The starting design is a 118-residue nanobody directed at a carrier domain-containing protein from Eubacteriales.

Target sequence: MEEKIKKIVQMALEEVNEDADEVIEYGENTALFGKGEGMDSFSFVTLISNIEEQIQEQFGKEVYLVSDQVYEKKYNPFATIGSLEKYIAEQVQEEA

Starting nanobody: QVQLVESGGGLVQAGGSLRLSCVVSGSDFSEYDKGWYRQAPGKQRELVAAIYSDGRINYVDSVKGRFTISKDNAKKTVYLQMNSLKPEDTADYFCNLIKLDEFVILVWGQGTQVTVSS

Folding the sequences together gives this model.
Amino acid sequence: MEEKIKKIVQMALEEVNEDADEVIEYGENTALFGKGEGMDSFSFVTLISNIEEQIQEQFGKEVYLVSDQVYEKKYNPFATIGSLEKYIAEQVQEEA
Amino acid sequence: QVQLVESGGGLVQAGGSLRLSCVVSGSDFSEYDKGWYRQAPGKQRELVAAIYSDGRINYVDSVKGRFTISKDNAKKTVYLQMNSLKPEDTADYFCNLIKLDEFVILVWGQGTQVTVSS
């Protein structure tokens, strides 16, 4: 499961990078966004959309990663790639 | 809560024009990055045009020179002027707002259908 999630995120990031002026390299501590020098807003939206599609294809589950639930978490799921992967794992298991 | 309502879709012949509107309720309209996405049946949702809160504008290559994104801060409205429409532009069109800050705020409209007949 964790290896599937890592591959999903890695592939989705690679797809975003194909069309991006600024490439974001995969890494557990890689920041997903920050003020002024972070991931482009629409690259982020596209990344999330691609991940959600892959979750549907590989786990048969429909998840919405950016929702009111996110506000209620004790951590920021979108701070880094690592926190995003943790959040995805939680969503895939809770939706079962 | 921020809500979005798209309008202006419809059926048009190839070569025609449509203007989509996305009316935003709620506060902070000027602070959001604003986008139009589209999704044809069986395909991924794709970015069509974006207008950032700092004024930058971006388009997907397939619509450059044909589509124009704009906004009216006073009316809290985002527009997409679509000219020289082609059958391949047929899709549901969605506006969205995104703000990447301490929190991620992403809001989608419910969409408006554009059908371009040959």

All structures and binding effects described here come from computation, not experiment. Numbering is sequential along each chain, with no antibody scheme applied.

The nanobody surrounds the target's helical F42 with D33 (CDR1), A50 and Y52 (CDR2), I98 (CDR3) and framework residues Y37 and L47. D33, Y37 and Y52 hydrogen-bond to target S41, T46 and D40, respectively. In CDR3, L100, V104 and L106 cover a hydrophobic patch formed by target F33, F44, V45, V66 and F78. This design is the first incumbent, the running best against which a variant is compared.

## Variant 1

I57T+F103H leaves predicted binding about the same. Position 57 in CDR2 has no steady target contact either way, and in CDR3 histidine takes over phenylalanine's contact with target Y71. Binder I98 loses target F44. The incumbent stays.

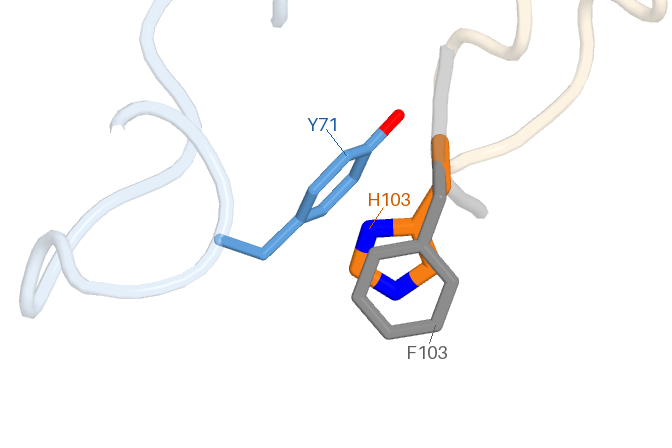
F103H beside target Y71, with the old side chain gray, the new one orange and target residues blue. Dashes in these pictures mark polar contacts in a single prediction; only those that persist from model to model count as bonds in the text.

## Variant 2

D33L+Y52P is expected to be a far weaker binder, and no reliable pose emerges. Neither new side chain can reproduce the hydrogen bonds to target S41 and D40, and proline may also distort CDR2.

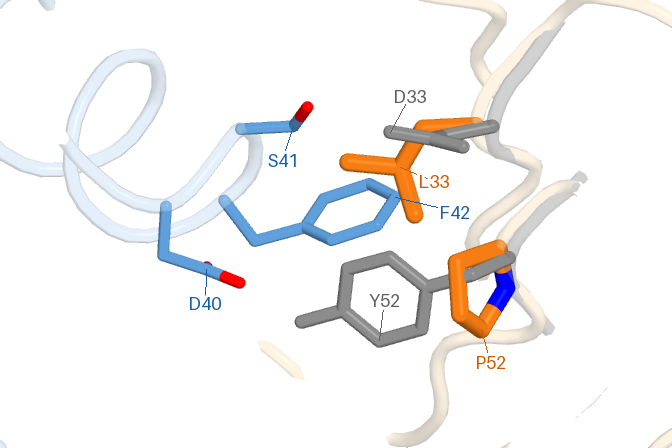
D33L+Y52P overlaid on the earlier pose, with target D40, S41 and F42.

## Variant 3

With D33P+L106P, the modelled interaction gets weaker. The nanobody binds in a different pose: P33 gives up target S41 and F42, while P106 meets target Y71 instead of V45 and V66. Either proline could be responsible.

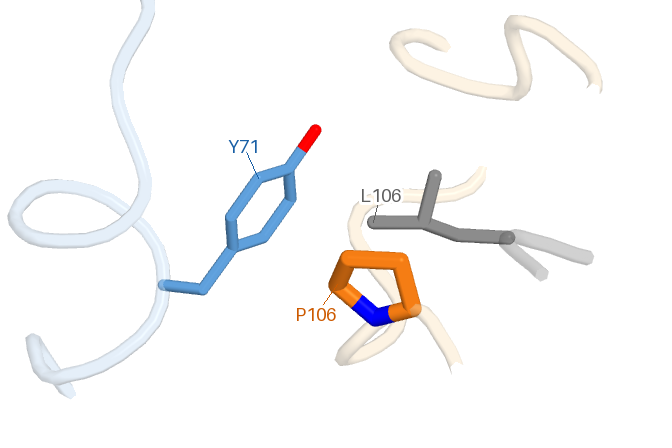
L106P near target Y71, with the old binder overlaid on the new pose.

## Variant 4

I98V+V104I is predicted to boost binding. Within CDR3, the smaller V98 keeps target S41, F42 and V45 but releases F44. I104 retains target F33, F44 and F78, loses V66 and adds a backbone hydrogen bond to Y71. Framework Q39 also gains a hydrogen bond to target E53. The pair may fit the hydrophobic surface better, and this variant becomes the incumbent.

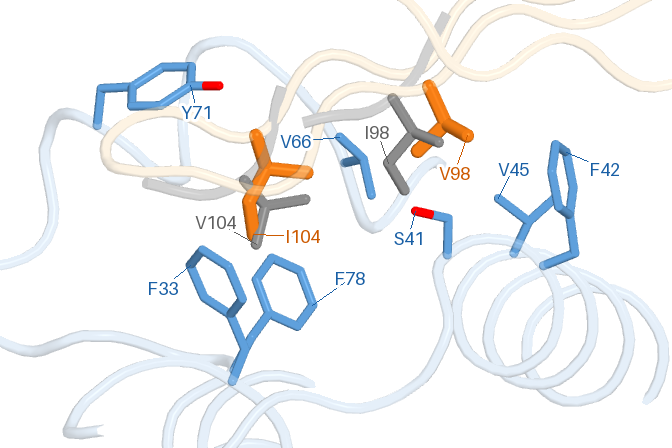
V104I+I98V among target F33, S41, F42, V45, V66, Y71 and F78.

## Variant 5

Y52R+I104T makes the modelled interaction much weaker, leaving no dependable pose. Arginine might seem suited to target D40, but it removes the ring lying against F42. Threonine brings a hydroxyl into a cluster of target phenylalanines, probably a poor match.

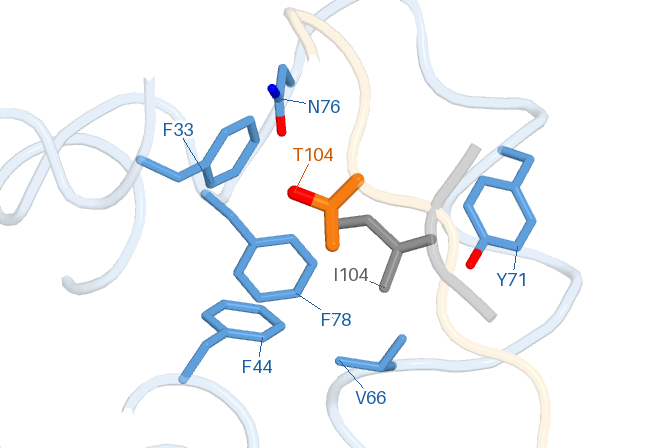
I104T with target F33, F44, V66, Y71, N76 and F78.

## Variant 6

A50F+L106I is predicted to diminish binding. F50 reaches beyond target F42 to S41 and V45, while I106 trades target V45 for F44 and a backbone hydrogen bond to Y71. The pose shifts, creating framework contacts but costing D33 its close fit against target S41 and F42, and Y37 its hydrogen bond to the F42 backbone. The bulky F50 plausibly crowds this site.

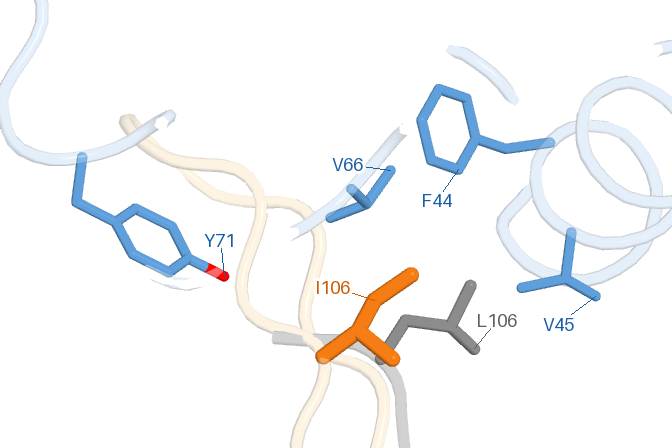
L106I with target F44, V45, V66 and Y71.

## Variant 7

F103P+L106I is expected to be a stronger binder. P103 lets go of target Y71, while I106 keeps target V45 and V66 and adds F44. The branched side chain may fill the patch better, and proline may stiffen CDR3. Since L106I appears here too, A50F is the likelier liability in variant 6. This is the new incumbent.

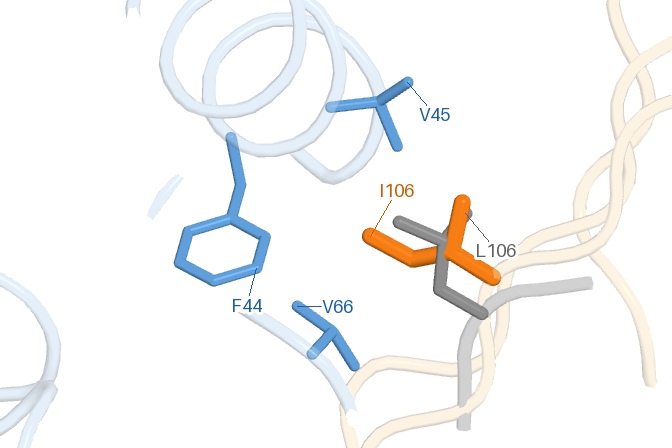
L106I against target F44, V45 and V66.

## Variant 8

The modelled interaction gets far weaker with V98I+I104E, and the pose becomes uncertain. Isoleucine at 98 was accommodated in the starting design, so suspicion falls on glutamate, which would bury a charge among target F33, F44, V66 and F78.

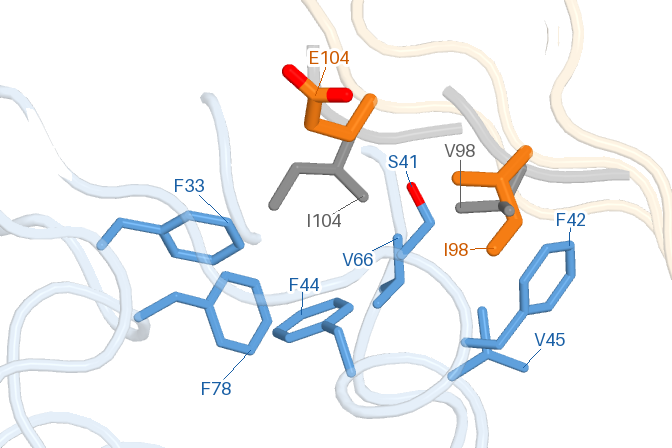
I104E+V98I overlaid on the earlier pose, with target F33, F42, F44, V45 and F78.

## Variant 9

K34F+G35V is predicted to diminish binding sharply, with no credible pose. Both original CDR1 residues only graze target F42, so lost contacts explain little. The new side chains may obstruct F42 or disturb the nanobody's fold.

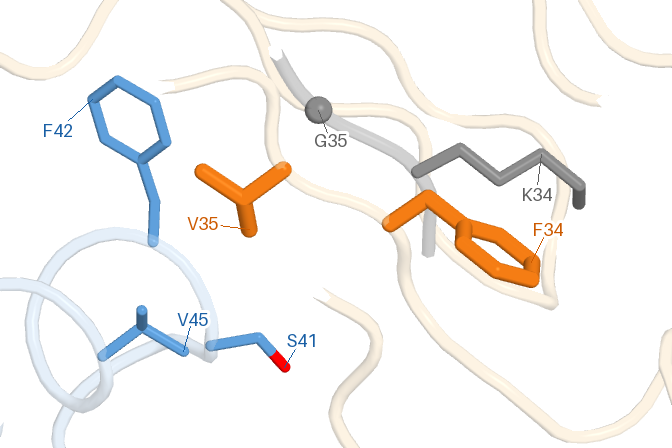
G35V+K34F near target S41, F42 and V45.

## Variant 10

Y52F+I106V is expected to be a weaker binder. F52 still meets target F42 but, lacking the hydroxyl, loses D40 and its hydrogen bond. The shorter V106 no longer reaches target F44, and binder I104 loses target V66. Both losses could contribute.

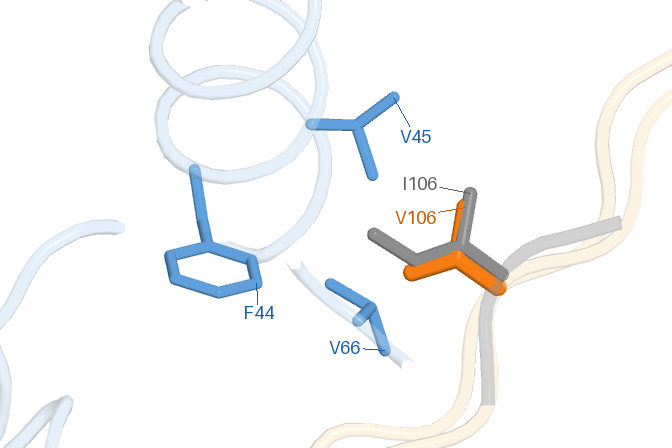
I106V with target F44, V45 and V66.

## Variant 11

With I104P+I106M, the modelled interaction is essentially unchanged. P104 holds the three target phenylalanines but drops V66, and M106 exchanges target F44 for I48. Binder N96 and P103 pick up target V45 and V70, respectively. The patch seems to accept several nonpolar shapes. The incumbent remains variant 7.

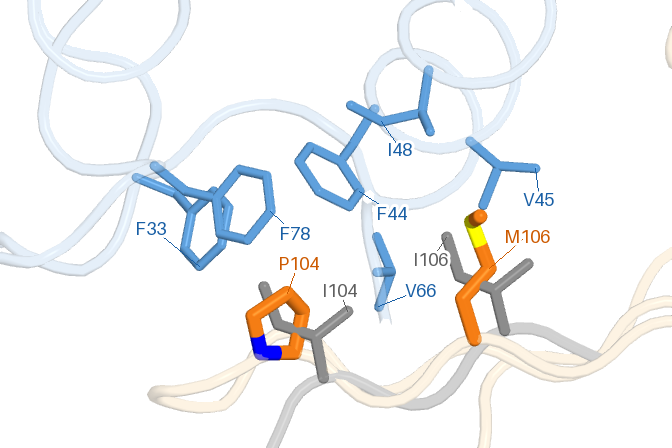
I104P+I106M among target F33, F44, V45, I48, V66 and F78.

## Variant 12

N96M+V98S is predicted to diminish binding. In CDR3, M96 makes fuller contact with target F42 and V45, but S98 abandons both, leaving a hydrogen bond to S41. Binder I104 also loses target F44. The new bond probably cannot replace valine's nonpolar surface.

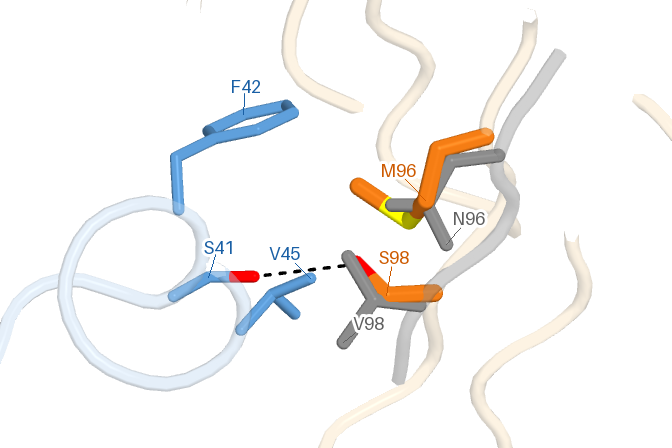
V98S+N96M beside target S41, F42 and V45.

## Variant 13

G35K+N96K is expected to be a much weaker binder, and no convincing pose is found. The original residues sit at the edge of contact with target F42. Two long, charged side chains there would likely be crowded and poorly solvated.

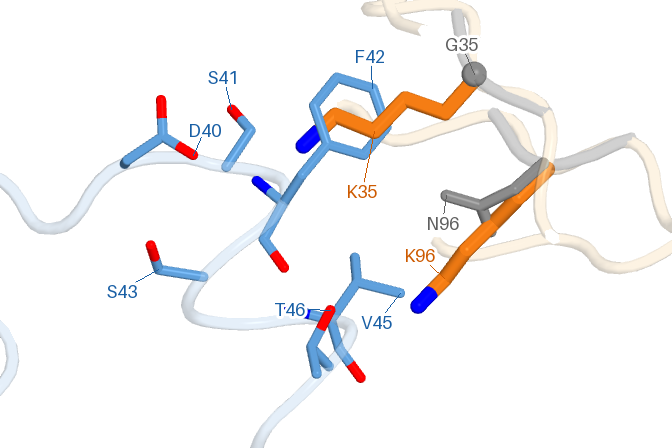
N96K+G35K overlaid on the earlier pose, with target residues including F42, V45 and T46.

## Variant 14

For K34W+Y52F, the modelled interaction gets far weaker. W34 only brushes target F42, as lysine did, and F52 again loses target D40. These contacts do not readily explain so large a drop; tryptophan may strain the structure around CDR1.

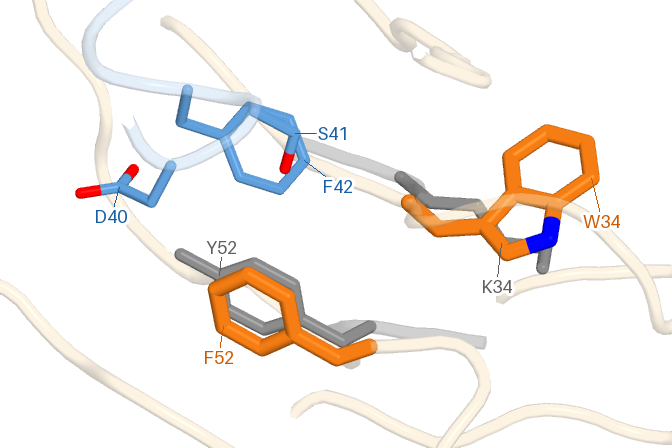
Y52F+K34W with target D40, S41 and F42.

## Variant 15

Y52F+I106F is predicted to diminish binding greatly, and the pose cannot be trusted. Besides the missing hydroxyl for target D40, a rigid ring at 106 may be too large for the space by target F44, V45 and V66.

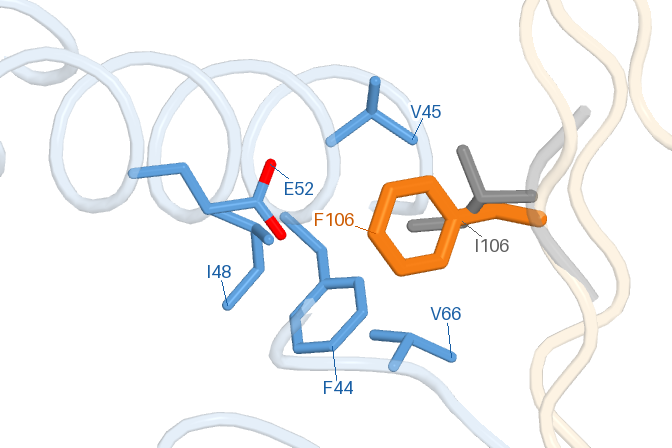
I106F with target F44, V45, I48, E52 and V66.

## Variant 16

D101G+I104P is expected to be a stronger binder. In CDR3, D101 had no steady target contact, and glycine only skims target F33. P104 keeps all four of isoleucine's partners, and P103 gains target V70, although D33 sits less closely against target S41. Glycine may let the proline-rich loop settle, but neither substitution is tested alone. This variant becomes the incumbent.

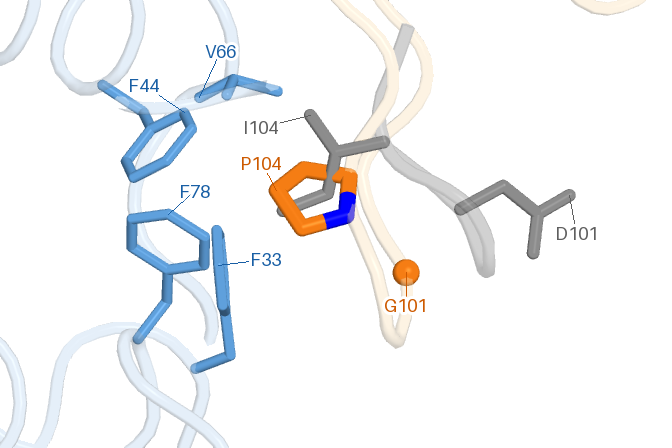
I104P+D101G with target F33, F44, V66 and F78.

## The resulting design

Variant 16 is the best overall, carrying I98V+D101G+F103P+V104P+L106I relative to the start, all in CDR3. It is expected to be a far stronger binder than the starting nanobody, though its predicted interface is only moderately confident.

Final nanobody: QVQLVESGGGLVQAGGSLRLSCVVSGSDFSEYDKGWYRQAPGKQRELVAAIYSDGRINYVDSVKGRFTISKDNAKKTVYLQMNSLKPEDTADYFCNLVKLGEPPIIVWGQGTQVTVSS

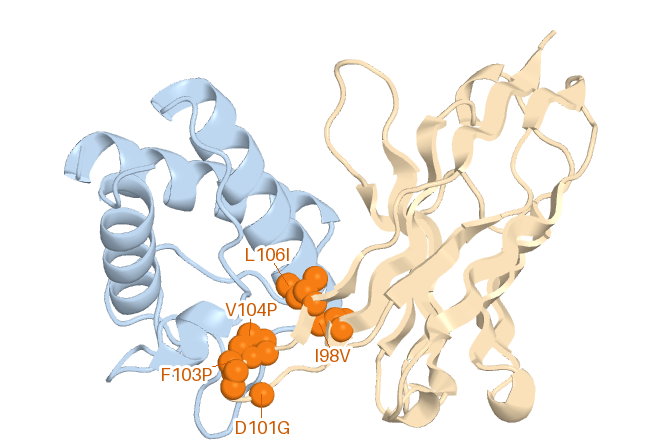
The final complex, with the target pale blue, the binder pale orange and side chains that differ from the start as orange spheres.

## What this target wants

The predictions favor a snug enclosure for target F42, built from binder Y37, L47, a small A50, Y52 and a compact nonpolar residue at 98. They also favor keeping the hydrogen bonds from binder D33, Y37 and Y52 to target S41, T46 and D40. Every variant that replaces D33 or Y52 is predicted to bind more weakly, though each carries a second substitution.

The target's hydrophobic patch appears to want nonpolar, nonaromatic side chains: leucine at binder position 100, proline or isoleucine at 104, and isoleucine at 106, where methionine also seems tolerated. Glycine at 101 and proline at 103 accompany predicted gains, perhaps through loop shape.

The predictions disfavor polar or charged residues at binder positions 98 and 104, aromatics at 34, 50 and 106, and added bulk at 35. Because all substitutions come in pairs, these preferences remain inferences.